Researcher: The target is a DUF306 domain-containing protein from Pacificitalea manganoxidans, possibly just one domain of it, and the design is an 85-residue minibinder.

Target sequence: MYEFAPTGGVCLRRVFGVGRCRLAAAAIMVLAGSAISVQAEKTLSEFAGNQSEWVLVAIDGAPAPDGVTLTFPVPNRISGQGPCNSYSAQIVAPFPWFSLAGITATRMVCPALEAEQRYFSILEHMSAVELNGASMTLTGAGESLRYRAR

Starting design: QEKRRELERLLRELEEKKRTGKITEEMLFEIFMDIEEIIYSILRGIDPKDEHARKVLRMYQKQKRKPKFNSKELIELIKEILKLV

The predicted pose of the binder on its target:
Amino acid sequence: MYEFAPTGGVCLRRVFGVGRCRLAAAAIMVLAGSAISVQAEKTLSEFAGNQSEWVLVAIDGAPAPDGVTLTFPVPNRISGQGPCNSYSAQIVAPFPWFSLAGITATRMVCPALEAEQRYFSILEHMSAVELNGASMTLTGAGESLRYRAR
Amino acid sequence: QEKRRELERLLRELEEKKRTGKITEEMLFEIFMDIEEIIYSILRGIDPKDEHARKVLRMYQKQKRKPKFNSKELIELIKEILKLV
Repeated sequence: MYEFAPTGGVCLRRVFGVGRCRLAAAAIMVLAGSAISVQAEKTLSEFAGNQSEWVLVAIDGAPAPDGVTLTFPVPNRISGQGPCNSYSAQIVAPFPWFSLAGITATRMVCPALEAEQRYFSILEHMSAVELNGASMTLTGAGESLRYRAR
Repeated sequence: QEKRRELERLLRELEEKKRTGKITEEMLFEIFMDIEEIIYSILRGIDPKDEHARKVLRMYQKQKRKPKFNSKELIELIKEILKLV
């Protein structure tokens, strides 16, 4: 039967949306709730979590501001001390990829605010992580952040 | 192959709507949300040293931080994702 469908482009979009909605709703979200591990891929925190605190030691190979830290309080989350403010972010990419959903931070004003803005700007562009003993290196957008376990 | 066909349909729709001037912000936002999960699913199966996959993640992160989506950039992103599948 030939259907009257003079706007076929809209039909393609509708079919795609329906198919995507059913696939996304049914398969993936249900599995997350059961901790069925699926023999789950290890998260960055599982590889790095034996270390209580990571201290930033270099930005692009140059010495970092003092006192900047990064921790893994729970799976897929980072927290730490920036140059001025404490911060946290959700990790949304699977290890060994690295991607943050956004950085939230306290809003203190201090002399190191420019250094903090630079640190957060670099951190939110990281895309991969390498662990080598007590050293952790984030890379992305032609920049690098290197940390050492304390 | 299901992710590949889905991306190809999205790409064709975007290119057609761009050519006819019918692209809207809501359409771009919805498409971006659709491909976000596809990207992370694909990255799970790819070595992080793969230069192309790194490029795709950077393109995605850059677009995610912009206040508004650009149809040209989203088309380019989908084309690069298709090379991974």

Where does the binder sit?

Modeller: Mainly on the target's loop from Val92 to Ser99, which includes Trp97, and on its Glu124 to Ser127 stretch, with its Glu41 to one side. All structures and binding effects here come from computation rather than measurement. Each step is compared with the reference, the best design so far. Changed residues are always the binder's, and the partners they touch are the target's.

Researcher: The first step is Ala53Ser with Arg65Tyr, both in helix 3. What do the original residues do?

Modeller: Ala53 rests against Trp97, while Arg65 lies along Glu124 and His125, hydrogen-bonding to the former's backbone and to the latter. Predicted binding is greatly reduced, with no reliable placement of the binder. Serine may be too polar beside the tryptophan, or tyrosine unable to reproduce arginine's bonds.

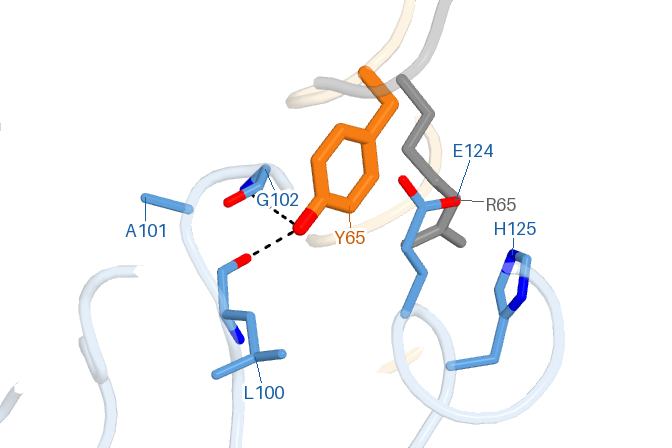
Arg65Tyr near the target's Glu124 and His125, with the old side chain gray, the new one orange and target residues blue. Each close-up shows one of several predicted models, with close polar atoms joined by dashes; some don't hold up in repeat predictions, and the text doesn't count them.

Researcher: What about Glu6Gln in helix 1 with Ser71Ala in helix 4?

Modeller: Neither original residue has a lasting partner. The pair is predicted to be neutral and is not kept. The replacements also stay clear of the target, which probably explains it, though the binder shifts and its Lys64 meets Ala101.

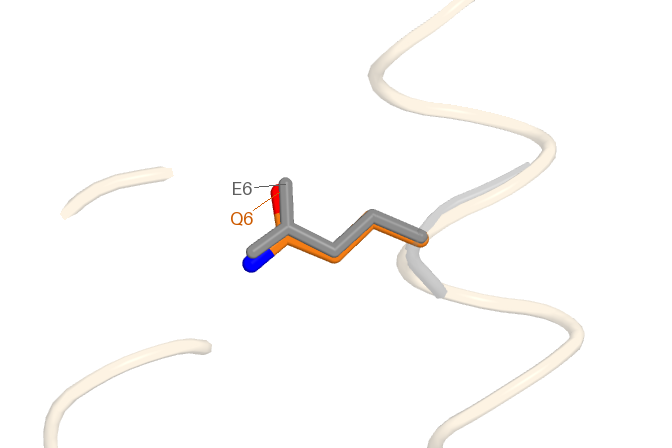
Glu6Gln, with the old binder laid onto the new pose and no target residue near enough to draw.

Researcher: And Leu57Phe, in helix 3?

Modeller: Leu57 touches Trp97 and Ser127. Predicted binding is essentially unchanged, so leucine stays. The ring additionally reaches Ala93, Phe98 and Ser99, and the binder's Tyr40 gains a hydrogen bond to the Val92 backbone. The contacts don't explain why this brings no advantage.

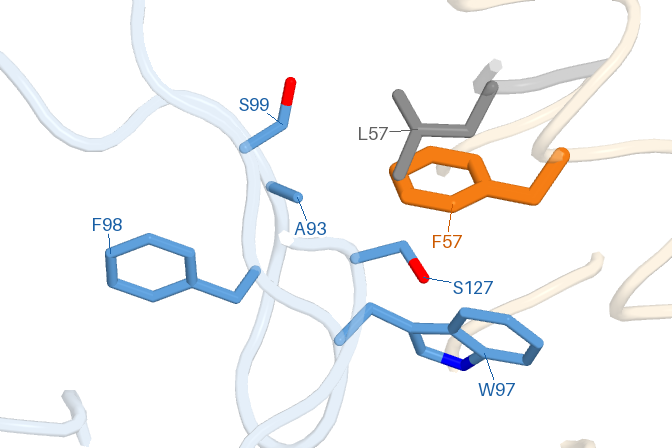
Leu57Phe among the target's Ala93, Trp97, Phe98, Ser99 and Ser127.

Researcher: Next is Arg44Lys in helix 2 with Lys64Arg in helix 3.

Modeller: Arg44 forms a salt bridge with Glu41 and leans on Pro94, while Lys64 only grazes Ala101. The pair is predicted to be strongly beneficial and becomes the reference. Lys44 keeps the same partners, and Arg64 settles against Ala101. The binder's Leu43 now reaches Pro94, and its Leu57 reaches Ser99. A snugger fit with both charges preserved seems likely, but neither change can take the credit alone.

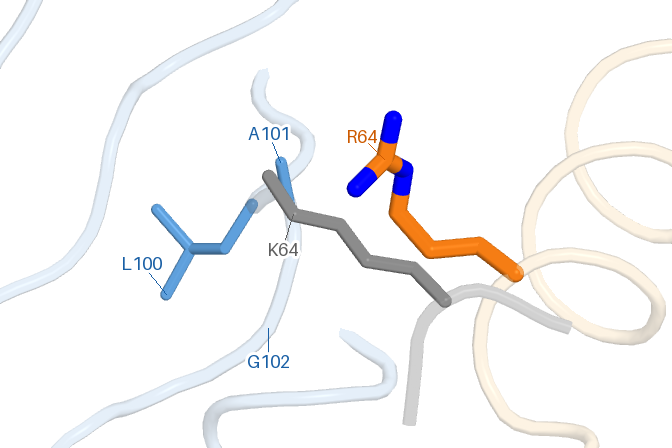
Lys64Arg beside the target's Leu100, Ala101 and Gly102.

Researcher: How do Glu37Tyr and Tyr40His fare in helix 2?

Modeller: Glu37 has no regular partner, but Tyr40 covers Val92, Ala93 and Pro94. The variant underperforms badly in silico and has no dependable pose. Smaller, more polar histidine may suit that nonpolar patch poorly, though Tyr37 could contribute.

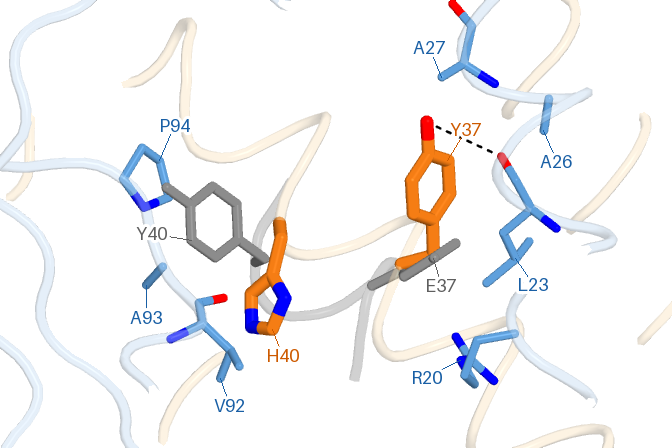
Tyr40His and Glu37Tyr, with target residues including Arg20, Val92, Ala93 and Pro94.

Researcher: What of Glu26Leu and Glu36Lys, in the same helix?

Modeller: Glu26 makes no consistent contact, and Glu36 just brushes Val92. Together the changes are predicted to be severely deleterious, leaving the binder's position uncertain. The old contacts don't account for this. Losing two negative charges and adding a positive one might matter, since the target's N-terminal region is rich in arginine.

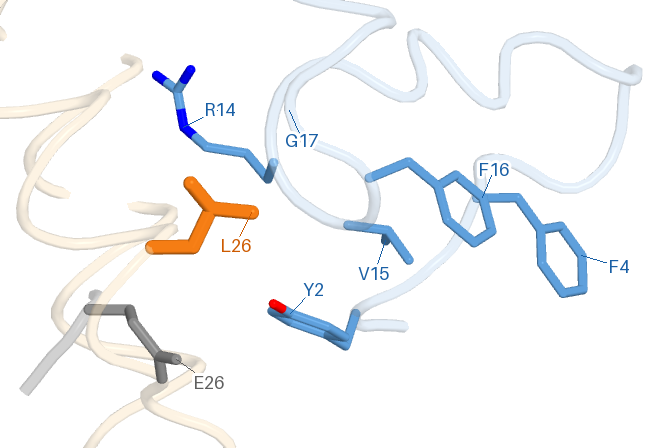
Glu26Leu, with target residues including Phe4, Arg14, Val15 and Phe16.

Researcher: Then comes Arg54Met, in helix 3.

Modeller: Arg54 lies against Trp97. The change is predicted to stabilize the complex and is carried forward. Met54 keeps that contact and adds Ser127, so a flexible, uncharged chain plausibly fits better beside the indole ring. As the pose adjusts, the binder's Met33 meets the target's Arg14, and its Arg9 comes near the like-charged Arg20 of the target.

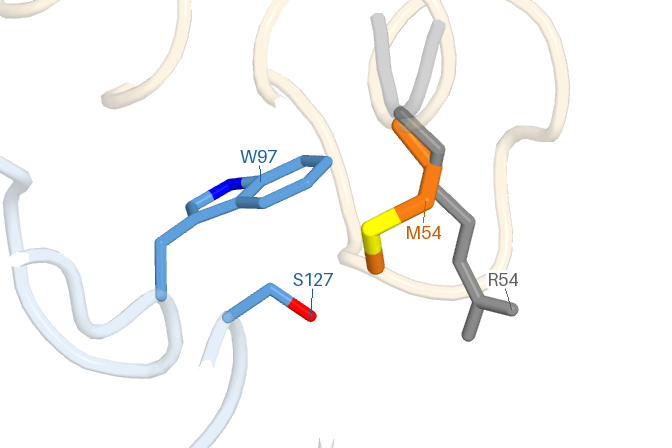
Arg54Met beside the target's Trp97 and Ser127.

Researcher: What happens with Tyr40Phe and Leu57Phe together?

Modeller: Tyr40 sits over Val92, Ala93 and Pro94, and Leu57 against Trp97 and Ser127. Predicted binding is improved, making this the reference. Phe40 covers the same patch without a hydroxyl, and Phe57 again extends to Ala93, Phe98 and Ser99. The binder's Gln61 gains hydrogen bonds to Ser127 and the Phe98 backbone, and its Pro48 reaches Ala128. The Met33 and Arg9 encounters disappear, as does a salt bridge from the binder's Asp34 to Arg20. Leu57Phe alone was predicted to be neutral earlier, so the gain could come from Phe40, the pairing or the intervening changes.

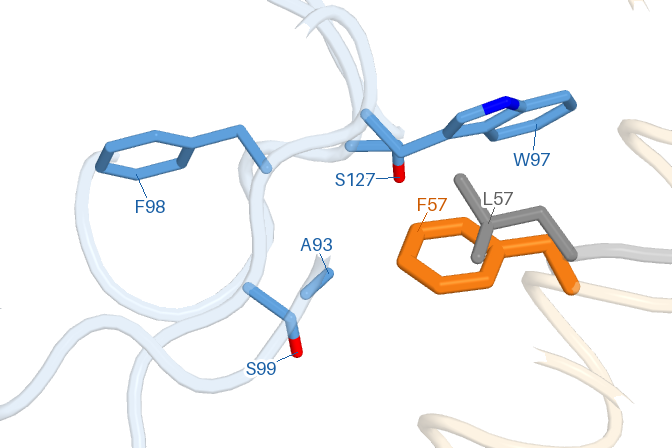
Leu57Phe with the target's Ala93, Trp97, Phe98, Ser99 and Ser127.

Researcher: And Glu36Lys with Phe57Ser?

Modeller: Glu36 has no steady partner here, whereas Phe57 is central to the interface, spanning Ala93, Trp97 to Ser99, and Ser127. Predicted binding falls sharply, and no trustworthy pose emerges. Serine would probably leave a gap where the ring was, but Glu36Lys has now appeared in both this loss and an earlier one, so it is also suspect.

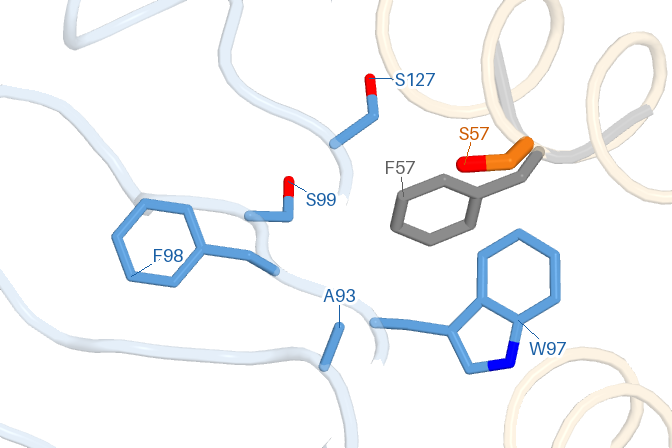
Phe57Ser, laid onto the earlier design's pose, near the target's Ala93, Trp97, Phe98, Ser99 and Ser127.

Researcher: What does Lys3Asp do in helix 1?

Modeller: Lys3 has no persistent contact with the target. The charge reversal is predicted to be neutral, and the reference stands. Asp3 finds no partner either, so charge here seems to matter little.

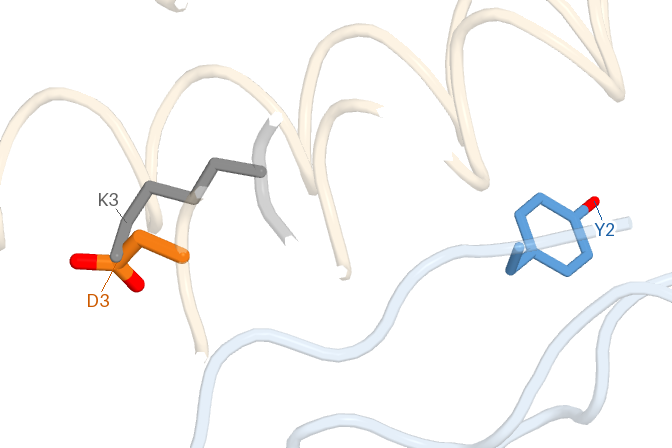
Lys3Asp with the target's Tyr2.

Researcher: How about Leu43Thr in helix 2 with Arg65Lys?

Modeller: Leu43 presses against Trp97 and shares a backbone hydrogen bond with it, while Arg65 touches and bonds to His125. The pair is predicted to destabilize the complex greatly. Thr43 retains both interactions, and Lys65 still touches His125 but bonds to the Glu124 backbone instead. The side contact between the binder's Ile46 and Trp97 is lost. A looser enclosure of the tryptophan or the missing histidine bond could be responsible.

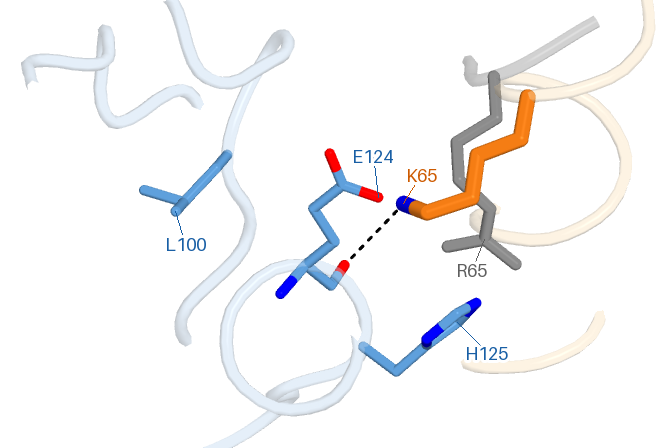
Arg65Lys near the target's Leu100, Glu124 and His125.

Researcher: Next, Glu36Phe with Lys49Ser, the latter in the loop between helices 2 and 3.

Modeller: Glu36 is without a partner, and Lys49 only skims Glu130. This variant underperforms in silico. Phe36 scarcely reaches Val92, and Ser49 loses touch with the target. The binder's Gln61 gives up its bond to Phe98, and its Arg64 leaves Val92, where it has come to rest. The cost may lie in that shift, or in losing a weak attraction to Glu130.

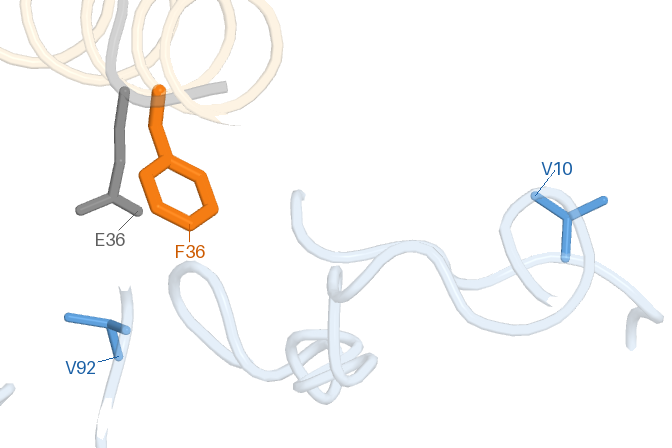
Glu36Phe near the target's Val10 and Val92.

Researcher: What about Phe40Met alone?

Modeller: Phe40 caps Val92, Ala93 and Pro94. Predicted binding is about the same, and phenylalanine is retained. Met40 covers the same residues, while the binder's Arg64 moves from Val92 to Ala101. The patch appears to need nonpolar bulk more than a ring specifically.

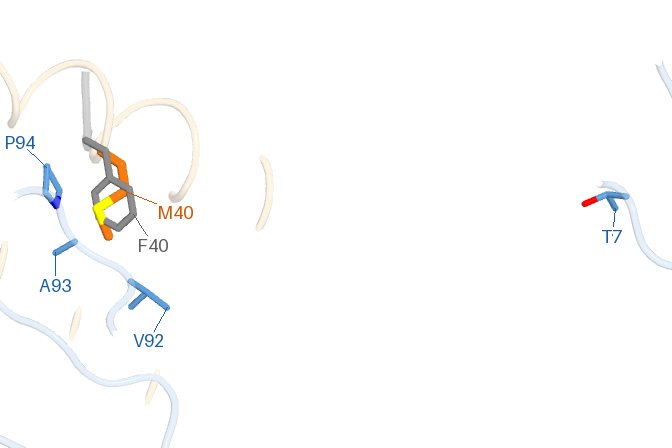
Phe40Met with the target's Thr7, Val92, Ala93 and Pro94.

Researcher: And Asp47Glu, in the loop after helix 2?

Modeller: Asp47 lies at the very edge of Trp97. The change is predicted to be neutral and is not adopted. Glu47 is just as marginal, so the extra length seems to add nothing.

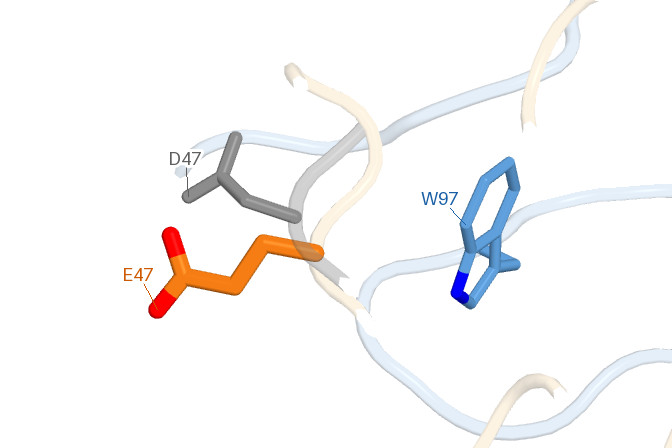
Asp47Glu beside the target's Trp97.

Researcher: What follows from Lys44Asn with Phe57His?

Modeller: Lys44 pairs with Glu41 and touches Pro94, and Phe57 fills the space from Ala93 across Trp97 to Ser127. Predicted binding is reduced. Asn44 keeps Pro94 but loses the salt bridge. His57 still touches Trp97 and Ser127 and bonds to the backbones of Phe98 and Ser127, but covers less surface, and the binder's Arg64 leaves Val92. The new bonds apparently fail to make up for the lost charge pairing and packing.

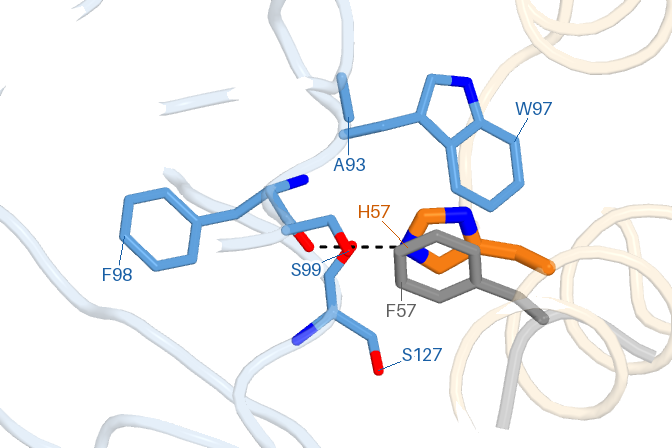
Phe57His among the target's Ala93, Trp97, Phe98, Ser99 and Ser127.

Researcher: And Lys44Ser with Phe57Leu?

Modeller: These replace the same Glu41 partner and the same broadly packed ring. The combination is predicted to be strongly deleterious. Ser44 reaches only Pro94, Leu57 only Trp97 and Ser127, and the binder's Gln61 loses its links to Phe98 and Ser127. New contacts from the binder's Met33 to Arg13 and Asp34 to Arg20 seem not to compensate. Leucine served at 57 in earlier references, which casts suspicion on the lost salt bridge, though the changes aren't separated.

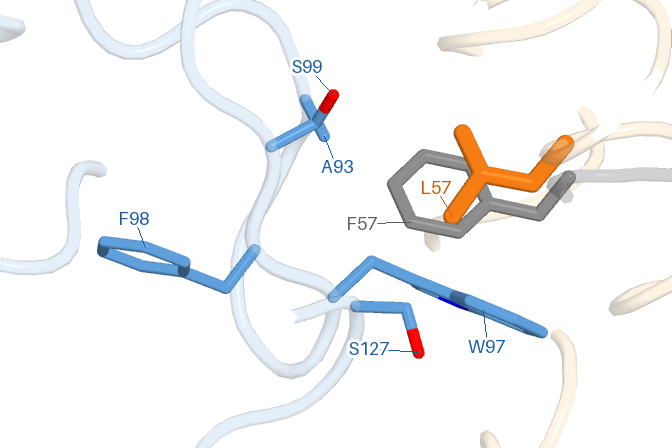
Phe57Leu with the target's Ala93, Trp97, Phe98, Ser99 and Ser127.

Researcher: What about Phe57His with Gln61Arg, one turn apart on helix 3?

Modeller: Next to Phe57 and its patch around Trp97, Gln61 hydrogen-bonds to Ser99, Ser127 and the backbones of Phe98 and Met126. The variant falls far behind in silico. His57 touches only Trp97 and Ser127. Arg61 keeps the Met126 bond but otherwise turns to His125 and the Glu124 backbone, and the binder's Ile46 no longer lies against Trp97. Arginine is probably too long to replace glutamine's network, though histidine may share the blame.

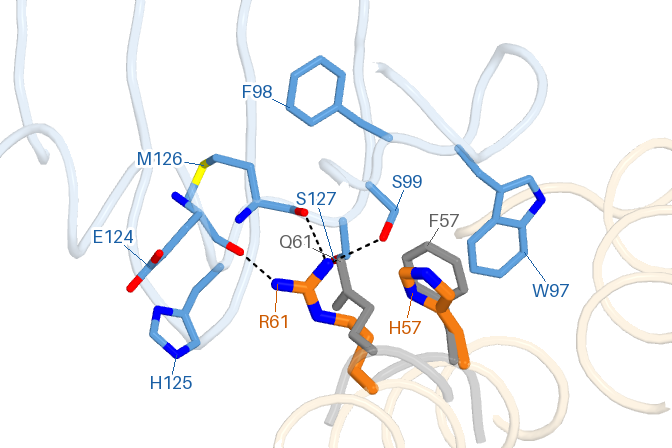
Gln61Arg and Phe57His, with the target's Trp97 to Ser99 and Glu124 to Ser127.

Researcher: And Arg58Glu, also in helix 3?

Modeller: Arg58 has only glancing contact with Ser127 and Ala141. Predicted binding is effectively unchanged, so arginine stays. Glu58 skirts the same residues, which are uncharged and presumably indifferent to the reversal.

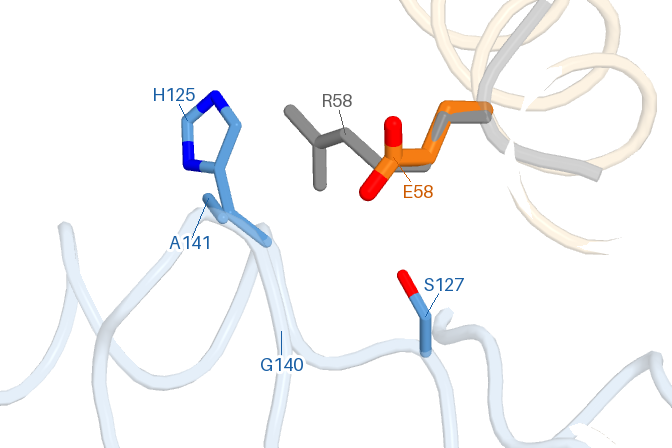
Arg58Glu near the target's His125, Ser127, Gly140 and Ala141.

Researcher: Which design comes out best overall?

Modeller: The one carrying Tyr40Phe, Arg44Lys, Arg54Met, Leu57Phe and Lys64Arg. It far outperforms the starting design in silico, and its interface is predicted with confidence.

Final design: QEKRRELERLLRELEEKKRTGKITEEMLFEIFMDIEEIIFSILKGIDPKDEHAMKVFRMYQKQRRKPKFNSKELIELIKEILKLV

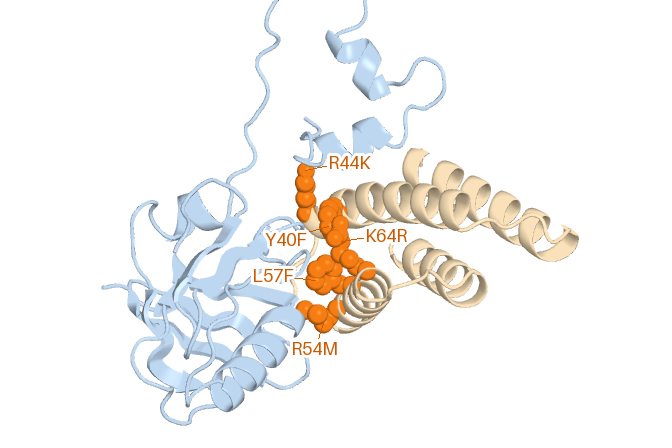
The whole final complex, with the target pale blue, the binder pale orange and the side chains that differ from the start as orange spheres.

Researcher: So what does this target want from a binder?

Modeller: The predictions favor a largely nonpolar cradle for the target's Trp97, built from the binder's Leu43, Ile46, Pro48, Ala53, Met54 and Phe57, with backbone hydrogen bonds at 43 and 46. They also favor a bulky nonpolar residue at binder position 40, phenylalanine or methionine, over the target's Val92 to Pro94.

Around that core, they favor a positive side chain at 44 facing the target's Glu41, glutamine at 61 bridging its Phe98 and Ser99 to its Met126 and Ser127, and arginine at 65 against its His125. In the final model, the binder's Arg64 also rests on Val92, and its Asp34 pairs with the target's Arg14. Binder positions 3, 6, 47, 58 and 71 tolerate the substitutions tried.

The predictions argue against small or polar replacements at 40, 43, 53 and 57, removing the charge at 44, replacing Gln61 or Arg65, and putting lysine or phenylalanine at 36. Each of those warnings comes from paired changes, so the individual blame remains an inference.